# Side chains at the interface of a minibinder and a Desulfobotulus NUDIX protein

Target, a NUDIX domain-containing protein from Desulfobotulus: MNTFAKTYQDIILNLPHPEPPGKRIRPAAVSFLLTPDKAPRLLAIQKAAHPSYTWAGQVALPGGHVDPEDPDTKHTALRELEEELGISSDKVDMIGSLGHFMTLNNVCIEVLAGWWQGTGPLRHDPSEIDRVMDIPLHILMESHLASGFSGRDPDWTELRYPIKDAVIWGATARIIHHFMECLLSTGNPPRPS

Starting minibinder, 63 residues: MTTAEYWEAFARGEVTQRNPRNAQERAEFIAYLRHGIFYATRNGRPEIVRAIERRLAEVEAAQ

Computed backbone of the complex, before any changes:
């Protein structure tokens, strides 16, 4: 297991993560999946834009609301990976939770974190998903530091992570902020390969 | 439709956005528009920046 893989596992299993609220309204789960290499990349999606949508083009982690048949949020996350991207659960190595995050519209998202090899064809519905994104962690860390977010809790109008041709904000940016702060606390920020 | 195509259509007046219906939706929508300004500025699209700024001013004035 390389140095980053051990750091990632330690973050997930051994660091504190945001706790769920006492009353969990509208539960959801998302998958925080990295490729297992020297320059890890985060799997994300950009939602399709439509003229009648208010929040077009949002960048999100794969996931969705908990269904009645889901026995836990891990199953929610895995089911949504299959449904949204055609990723079979046997291609995913879920390690644990990065905690719970509230959206601005009171959805409680649990973040399930693990590995995905990043290989093989993906399938998605272009009416729902514009594209699949493969975001290098080092780009996110560079933006985090350059924006002066280290050691701060920026409000959601300030908190953003620009990438090549999109801007990550909202709950996804809050999740990334938490993970970047965890990485900084370990002293092992990701580097370009 | 791509995000870029959406904002271009918005700037041309070809997109109808609904108004926020409560204080929480309004706060979300203001954040969305401000991040949209950042996006359009970063991509060198001043026509789109101006269109979003006009929309943001409308939403803020409705307070």
């Amino acid at each position: 297991m390389n140095t980053f893989a051990k750091t990632y596992q330690d973050i997930i299993l051994n660091l504190p993560h945001p706790e769920p609220p006492g009353k969990r309204i509208r539960p959801a789960a998302v998958s925080f999946l990295l490729t297992p290499d020297k320059a890890p990349r985060l799997l994300a999606i950009q939602k399709a834009a439509h003229p009648s949508y208010t929040w077009a083009g949002q960048v999100a982690l794969p996931g969705g609301h908990v269904d009645p048949e889901d026995p836990d949020t891990k199953h929610t996350a895995l089911r949504e990976l299959e449904e949204e991207l055609g990723i079979s659960s046997d291609k995913v190595d879920m390690i644990g939770s990065l905690g719970h995050f509230m959206t601005l519209n009171n959805v409680c998202i649990e973040v399930l974190a693990g590995w995905w090899q990043g290989t093989g064809p993906l399938r998605h519905d272009p009416s729902e998903i514009d594209r699949v994104m493969d975001i290098p962690l080092h780009i996110l860390m560079e933006s985090h530091l350059a924006s002066g977010f280290s050691g701060r809790d920026p409000d959601w109008t300030e908190l953003r992570y620009p990438i090549k041709d999109a801007v990550i904000w909202g709950a996804t940016a809050r999740i990334i902020h938490h993970f970047m702060e965890c990485l900084l606390s370990t002293g092992n920020p990701p580097r370009p390969s | 439709m791509t995000t870029a195509e959406y904002w271009e259509a918005f700037a041309r007046g070809e997109v109808t956005q609904r108004n926020p219906r409560n204080a929480q939706e309004r706060a979300e929508f203001i954040a969305y528009l401000r991040h949209g300004i950042f996006y359009a500025t970063r991509n060198g699209r001043p026509e789109i920046v101006r269109a979003i700024e006009r929309r943001l001013a409308e939403v803020e004035a409705a307070q």

The site consists mostly of target loops, with a few strand residues. The binder's N-terminus and helix 1 lie against the target segment from Gln46 to Gly57. Helix 2 runs past target Leu104, Trp55, Trp156 and Trp169, then continues to the stretch from Arg160 to Val167.

All structures and outcomes here are computational predictions, untested by experiment. Each step modifies the current lead, the best design up to that point, and is compared with it.

## Helix 2 and the loop before it

Step 1 is R34K, in helix 2, where the binder's arginine only grazes target Thr157 and Arg160. Predicted affinity is higher, and this design becomes the current lead. Lys34 settles against Thr157, while binder Tyr32 loses its packing and backbone hydrogen bond with target Thr54. Lysine keeps the positive charge, and its slimmer tip may fit more easily beside Arg160.

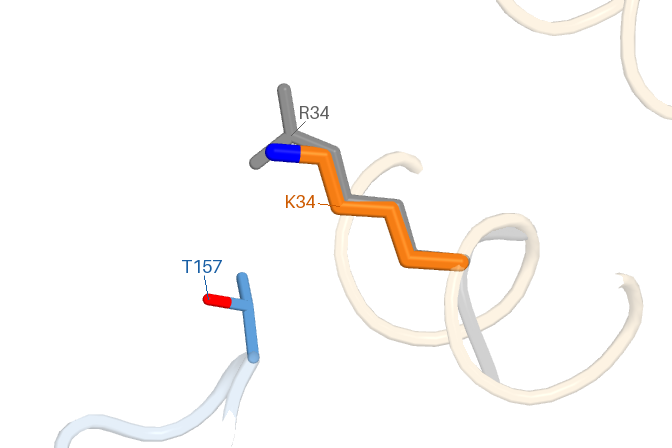
R34K beside target Thr157, with the old side chain in gray, the new one in orange and target residues in blue. Dashes in these pictures mark polar contacts in a single prediction; some don't hold up in repeat predictions, and the text doesn't count them.

Step 2 tries T16I in the binder loop between helices 1 and 2, where threonine brushes target Pro51. The variant underperforms in silico and is dropped. Ile16 makes a backbone-to-backbone hydrogen bond with Pro51, and binder Tyr6 gains a bond to the backbone of target Thr54. These added contacts do not explain the result.

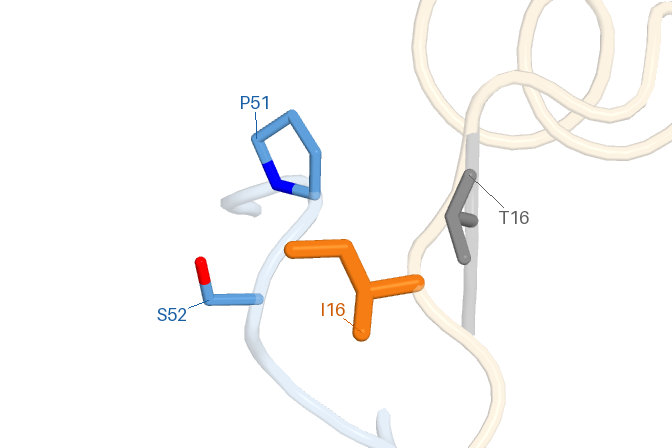
T16I near target Pro51 and Ser52.

Step 3 combines E28D with K34R. Binder Glu28 rests on target Trp55 and Leu104 and hydrogen-bonds to the Asn105 backbone, while binder Lys34 lies on target Thr157. The predicted loss is large, and neither replacement is kept. No reliable binding arrangement emerges. Because the starting design already has Arg34, suspicion falls on Asp28, which is a methylene shorter than glutamate and may not reach the same partners.

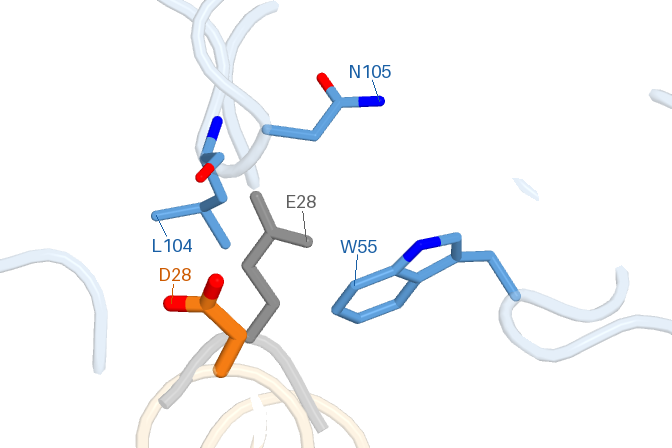
E28D with target Trp55, Leu104 and Asn105.

## The two ends of the interface

Step 4 pairs T3Q in helix 1 with Y39M in helix 2. Binder Thr3 hydrogen-bonds to target Gln46, and binder Tyr39 covers target Ala166 and Val167. The pair is predicted to destabilize the complex severely and is discarded. The binder cannot be placed with confidence, and the effects of the two replacements cannot be separated.

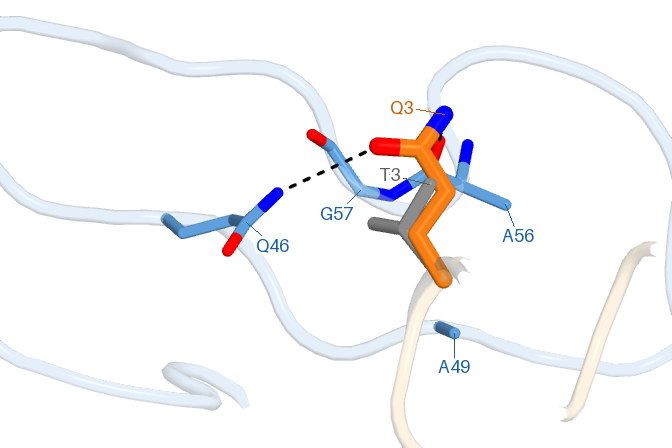
T3Q among target Gln46, Ala49, Ala56 and Gly57.

Step 5 makes Y39N alone, again replacing the ring that sits on target Ala166 and Val167. The modelled interface improves greatly, giving a new current lead. Asn39 retains that packing and adds a hydrogen bond to the backbone of target Asp165. Binder Arg42 gains a bond to the target's Ala166 backbone, and binder Thr3 now bonds to target Asp130 through both backbone and side chain. A short amide probably suits this spot because it can pair with exposed backbone while letting the helix sit close.

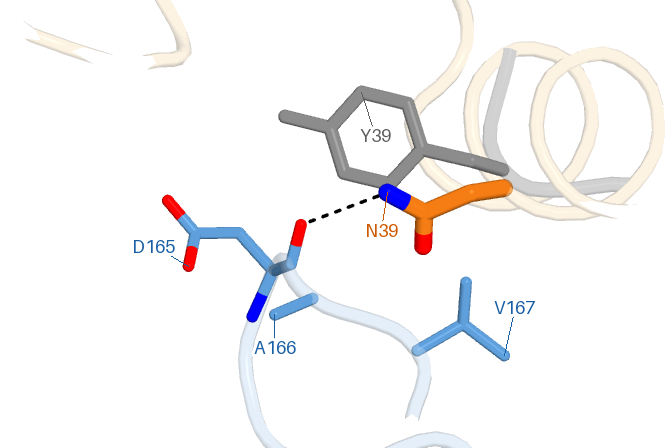
Y39N against target Asp165, Ala166 and Val167.

## Along helix 2, with a change in helix 1

Step 6 is Q24E, early in helix 2, where the binder's glutamine hydrogen-bonds to the backbone of target Leu104. Predicted affinity is essentially unchanged, so Gln24 stays. Glu24 lacks an amide donor and only skims target Leu104 and Asn105, suggesting that the lost bond contributes little.

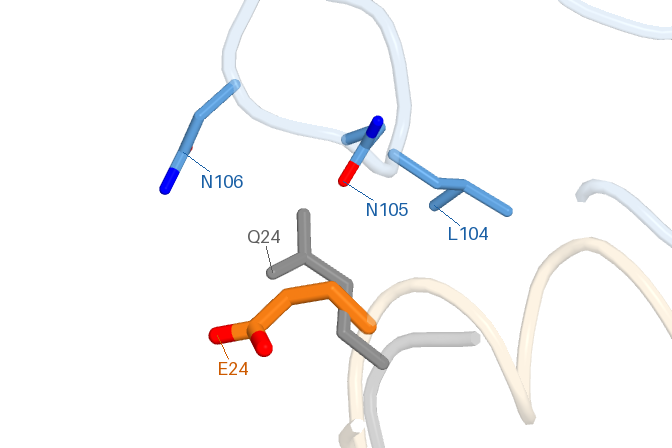
Q24E near target Leu104, Asn105 and Asn106.

Step 7 introduces T3E and E28K. Binder Thr3 touches target Gly57 and hydrogen-bonds to Asp130, and binder Glu28 lies against target Trp55 and Leu104. Predicted affinity is far lower, and the current lead stands. The binder adopts a different pose, with Glu3 forming a salt bridge to target Arg160 and Lys28 bonding to target Asn106. An acid near Asp130 or the charge reversal at position 28 could each upset the earlier arrangement.

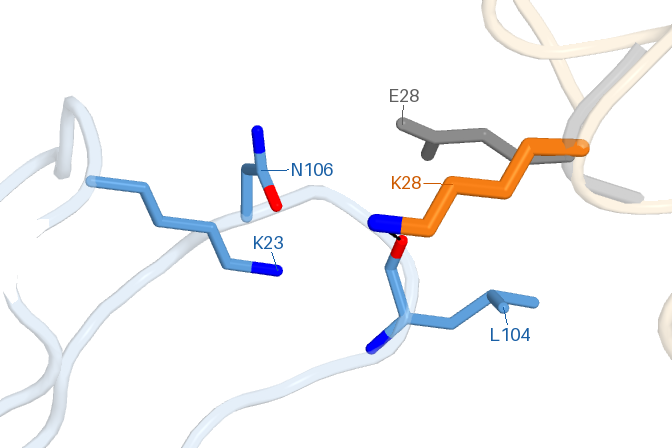
E28K with target Lys23, Leu104 and Asn106, with the old binder laid onto the new pose.

Step 8 tests F38I. The binder's phenylalanine spans target Arg160, Pro162 and Val167. The variant underperforms badly in silico and is set aside. It has no dependable pose, plausibly because a shorter, beta-branched side chain cannot cover the surface that the flat ring does.

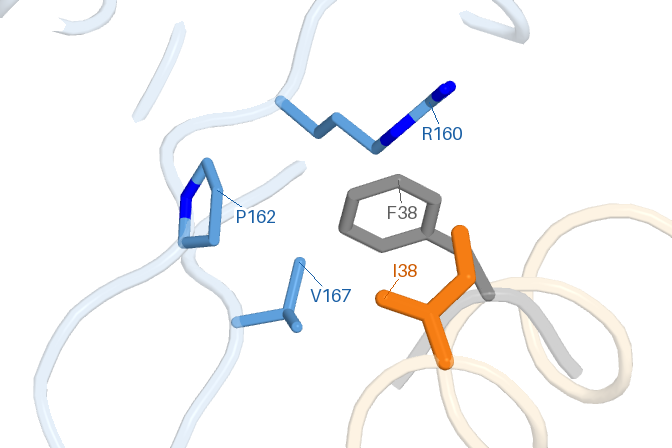
F38I facing target Arg160, Pro162 and Val167.

Step 9 makes N39H, replacing the binder asparagine that bonds to the target's Asp165 backbone and touches Ala166 and Val167. The modelled interface deteriorates sharply, so Asn39 remains. His39 touches the same residues but lacks the hydrogen bond. Binder Asn43 loses its hold on Asp165, and binder Arg42 trades a bond to the target backbone at Lys164 for one at Ile163. Like tyrosine, histidine may be too bulky for this close polar network.

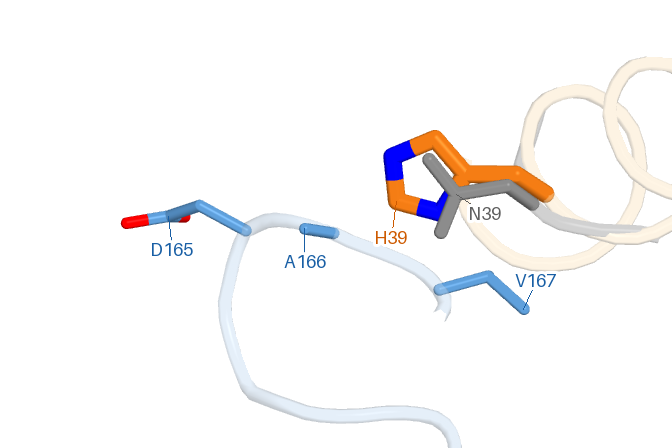
N39H beside target Asp165, Ala166 and Val167.

## The connecting loop and the faces of both helices

Step 10 combines V15I and A31I. In the current lead, loop residue Val15 has no consistent target contact, and Ala31 in helix 2 touches target Trp169. The result is a predicted gain, and both replacements are carried forward. Ile15 reaches target Pro51, while Ile31 contacts target Trp156 as well as Trp169. Extra hydrocarbon against these rings probably buries more nonpolar surface, though neither replacement can be credited alone.

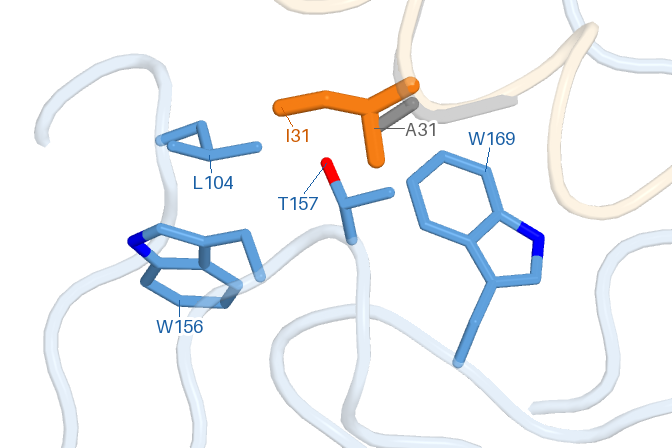
A31I among target Leu104, Trp156, Thr157 and Trp169.

Step 11 applies T3E by itself, removing the binder threonine that contacts target Gly57 and bonds to Asp130. It is predicted to destabilize the complex strongly and is not retained. The pose changes again, leaving Glu3 in only faint contact with target Arg160. Losing the hydroxyl and bringing a negative charge toward Asp130 is a likely cause. This replacement could account for step 7, so the effect of Lys28 remains unknown.

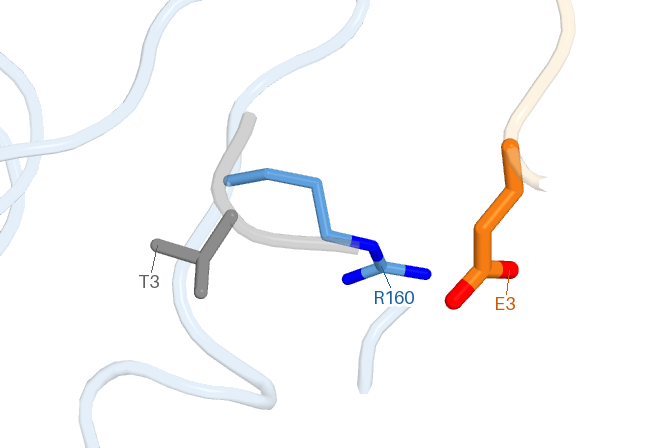
T3E and target Arg160, with the old binder laid onto the new pose.

Step 12 is R18N in the binder loop, where arginine lightly touches target Ser52 and Thr54. Predicted affinity is lower, and Arg18 is kept. Asn18 retains only a marginal contact with Ser52, a difference too small to explain the outcome.

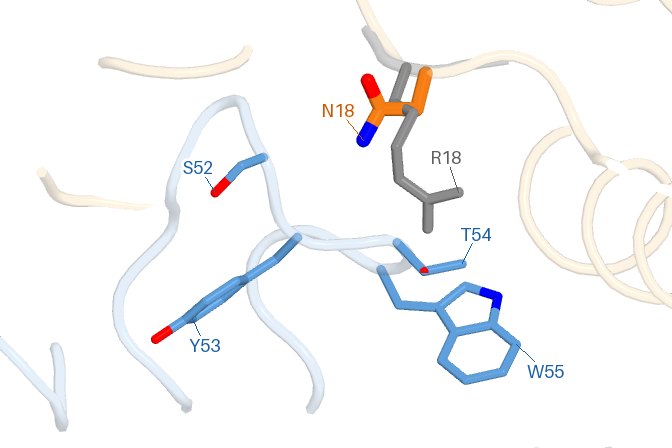
R18N near target Ser52, Tyr53, Thr54 and Trp55.

Step 13 tries F29W in helix 2, where the binder's phenylalanine grazes target Thr54 and Trp55. The variant performs about equally in silico and does not displace the current lead. Trp29 rests on Thr54, binder Trp7 picks up target Ala56, and binder Ile31 picks up target Leu104. There seems to be room for a larger ring, but no clear reward for it.

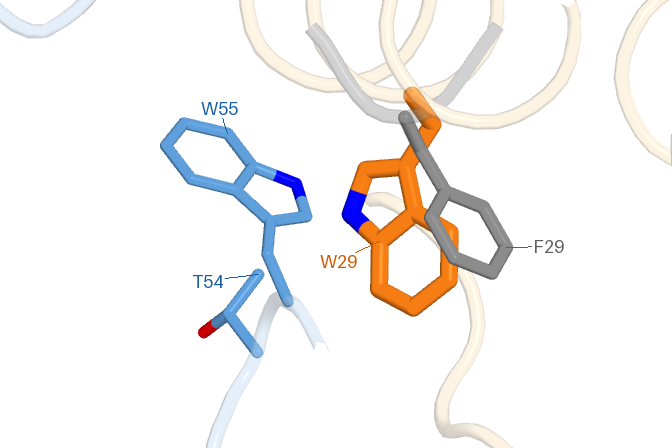
F29W beside target Thr54 and Trp55.

Step 14 pairs Y6H with R42M. Binder Tyr6 lies on target Ala49 and Ala56, while binder Arg42 leans on target Pro162 and bonds to the backbones of Lys164 and Ala166. A large predicted loss follows, and both replacements are dropped. The model finds no convincing placement. Methionine cannot donate arginine's hydrogen bonds, and histidine offers less nonpolar surface than tyrosine, so either or both may be responsible.

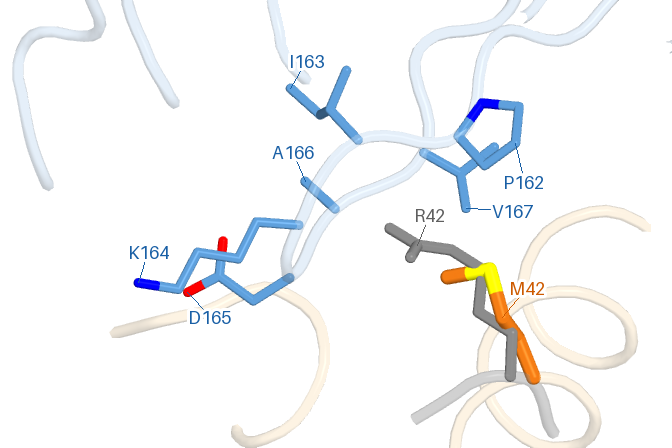
R42M along the target stretch from Pro162 to Val167.

Step 15 makes N43F in helix 2, where the binder's asparagine touches target Asp165 and hydrogen-bonds to its backbone. The modelled interface deteriorates, and the current lead is unchanged. Phe43 still touches Asp165 but cannot supply the bond, and binder Thr2 loses contact with target Asp130. A nonpolar ring is probably a poor partner for this acidic loop.

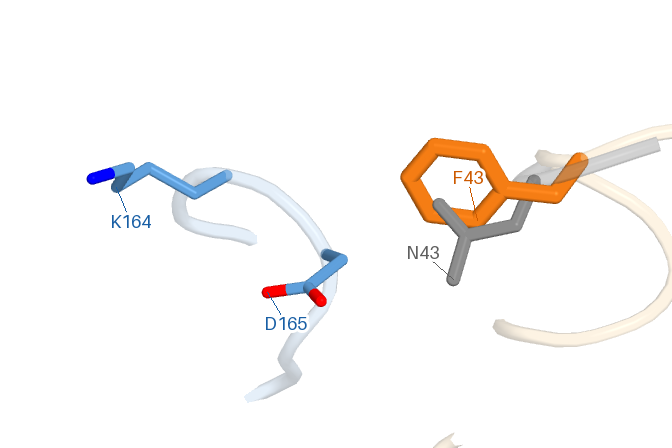
N43F near target Lys164 and Asp165.

## What this target wants from a binder

The best design carries V15I, A31I, R34K and Y39N. It far outperforms the starting design in silico, and its interface is predicted with confidence.

Its sequence: MTTAEYWEAFARGEITQRNPRNAQERAEFIIYLKHGIFNATRNGRPEIVRAIERRLAEVEAAQ

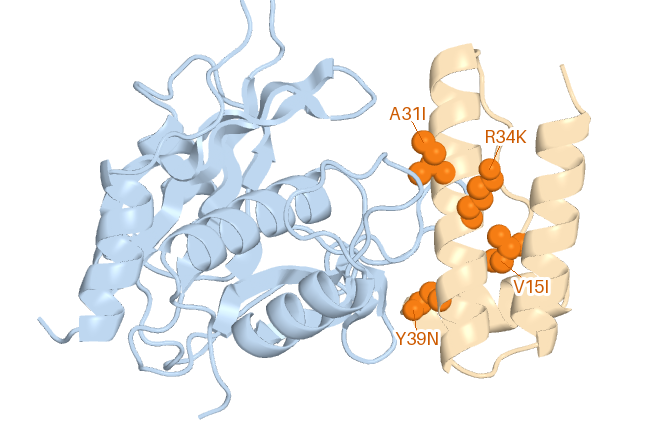
The whole final complex, with the target in pale blue, the binder in pale orange and side chains that differ from the start as orange spheres.

The predictions favor hydrogen-bond donors along the target backbone from Lys164 to Ala166. Small amides suit binder positions 39 and 43, and rings do worse at both. Binder Arg42 joins this network, though it is never varied alone. Beside it, binder position 38 appears to need an aromatic ring over target Arg160, Pro162 and Val167.

In the middle of the site, the models favor nonpolar cover for the target's tryptophans. Binder Ile31, adopted together with Ile15, provides this alongside the untested Tyr32 and His35. Binder Glu28 appears to need its full reach, and lysine is preferred to arginine at position 34. At the other end, the predictions favor binder Thr3 against target Asp130, with Tyr6 resting on target Ala49 and Ala56.

Glutamate at binder position 3 and isoleucine at 38 carry large predicted penalties, while Ile16 and Asn18 carry smaller ones. Positions 24 and 29 tolerate the replacements tried, without a predicted benefit.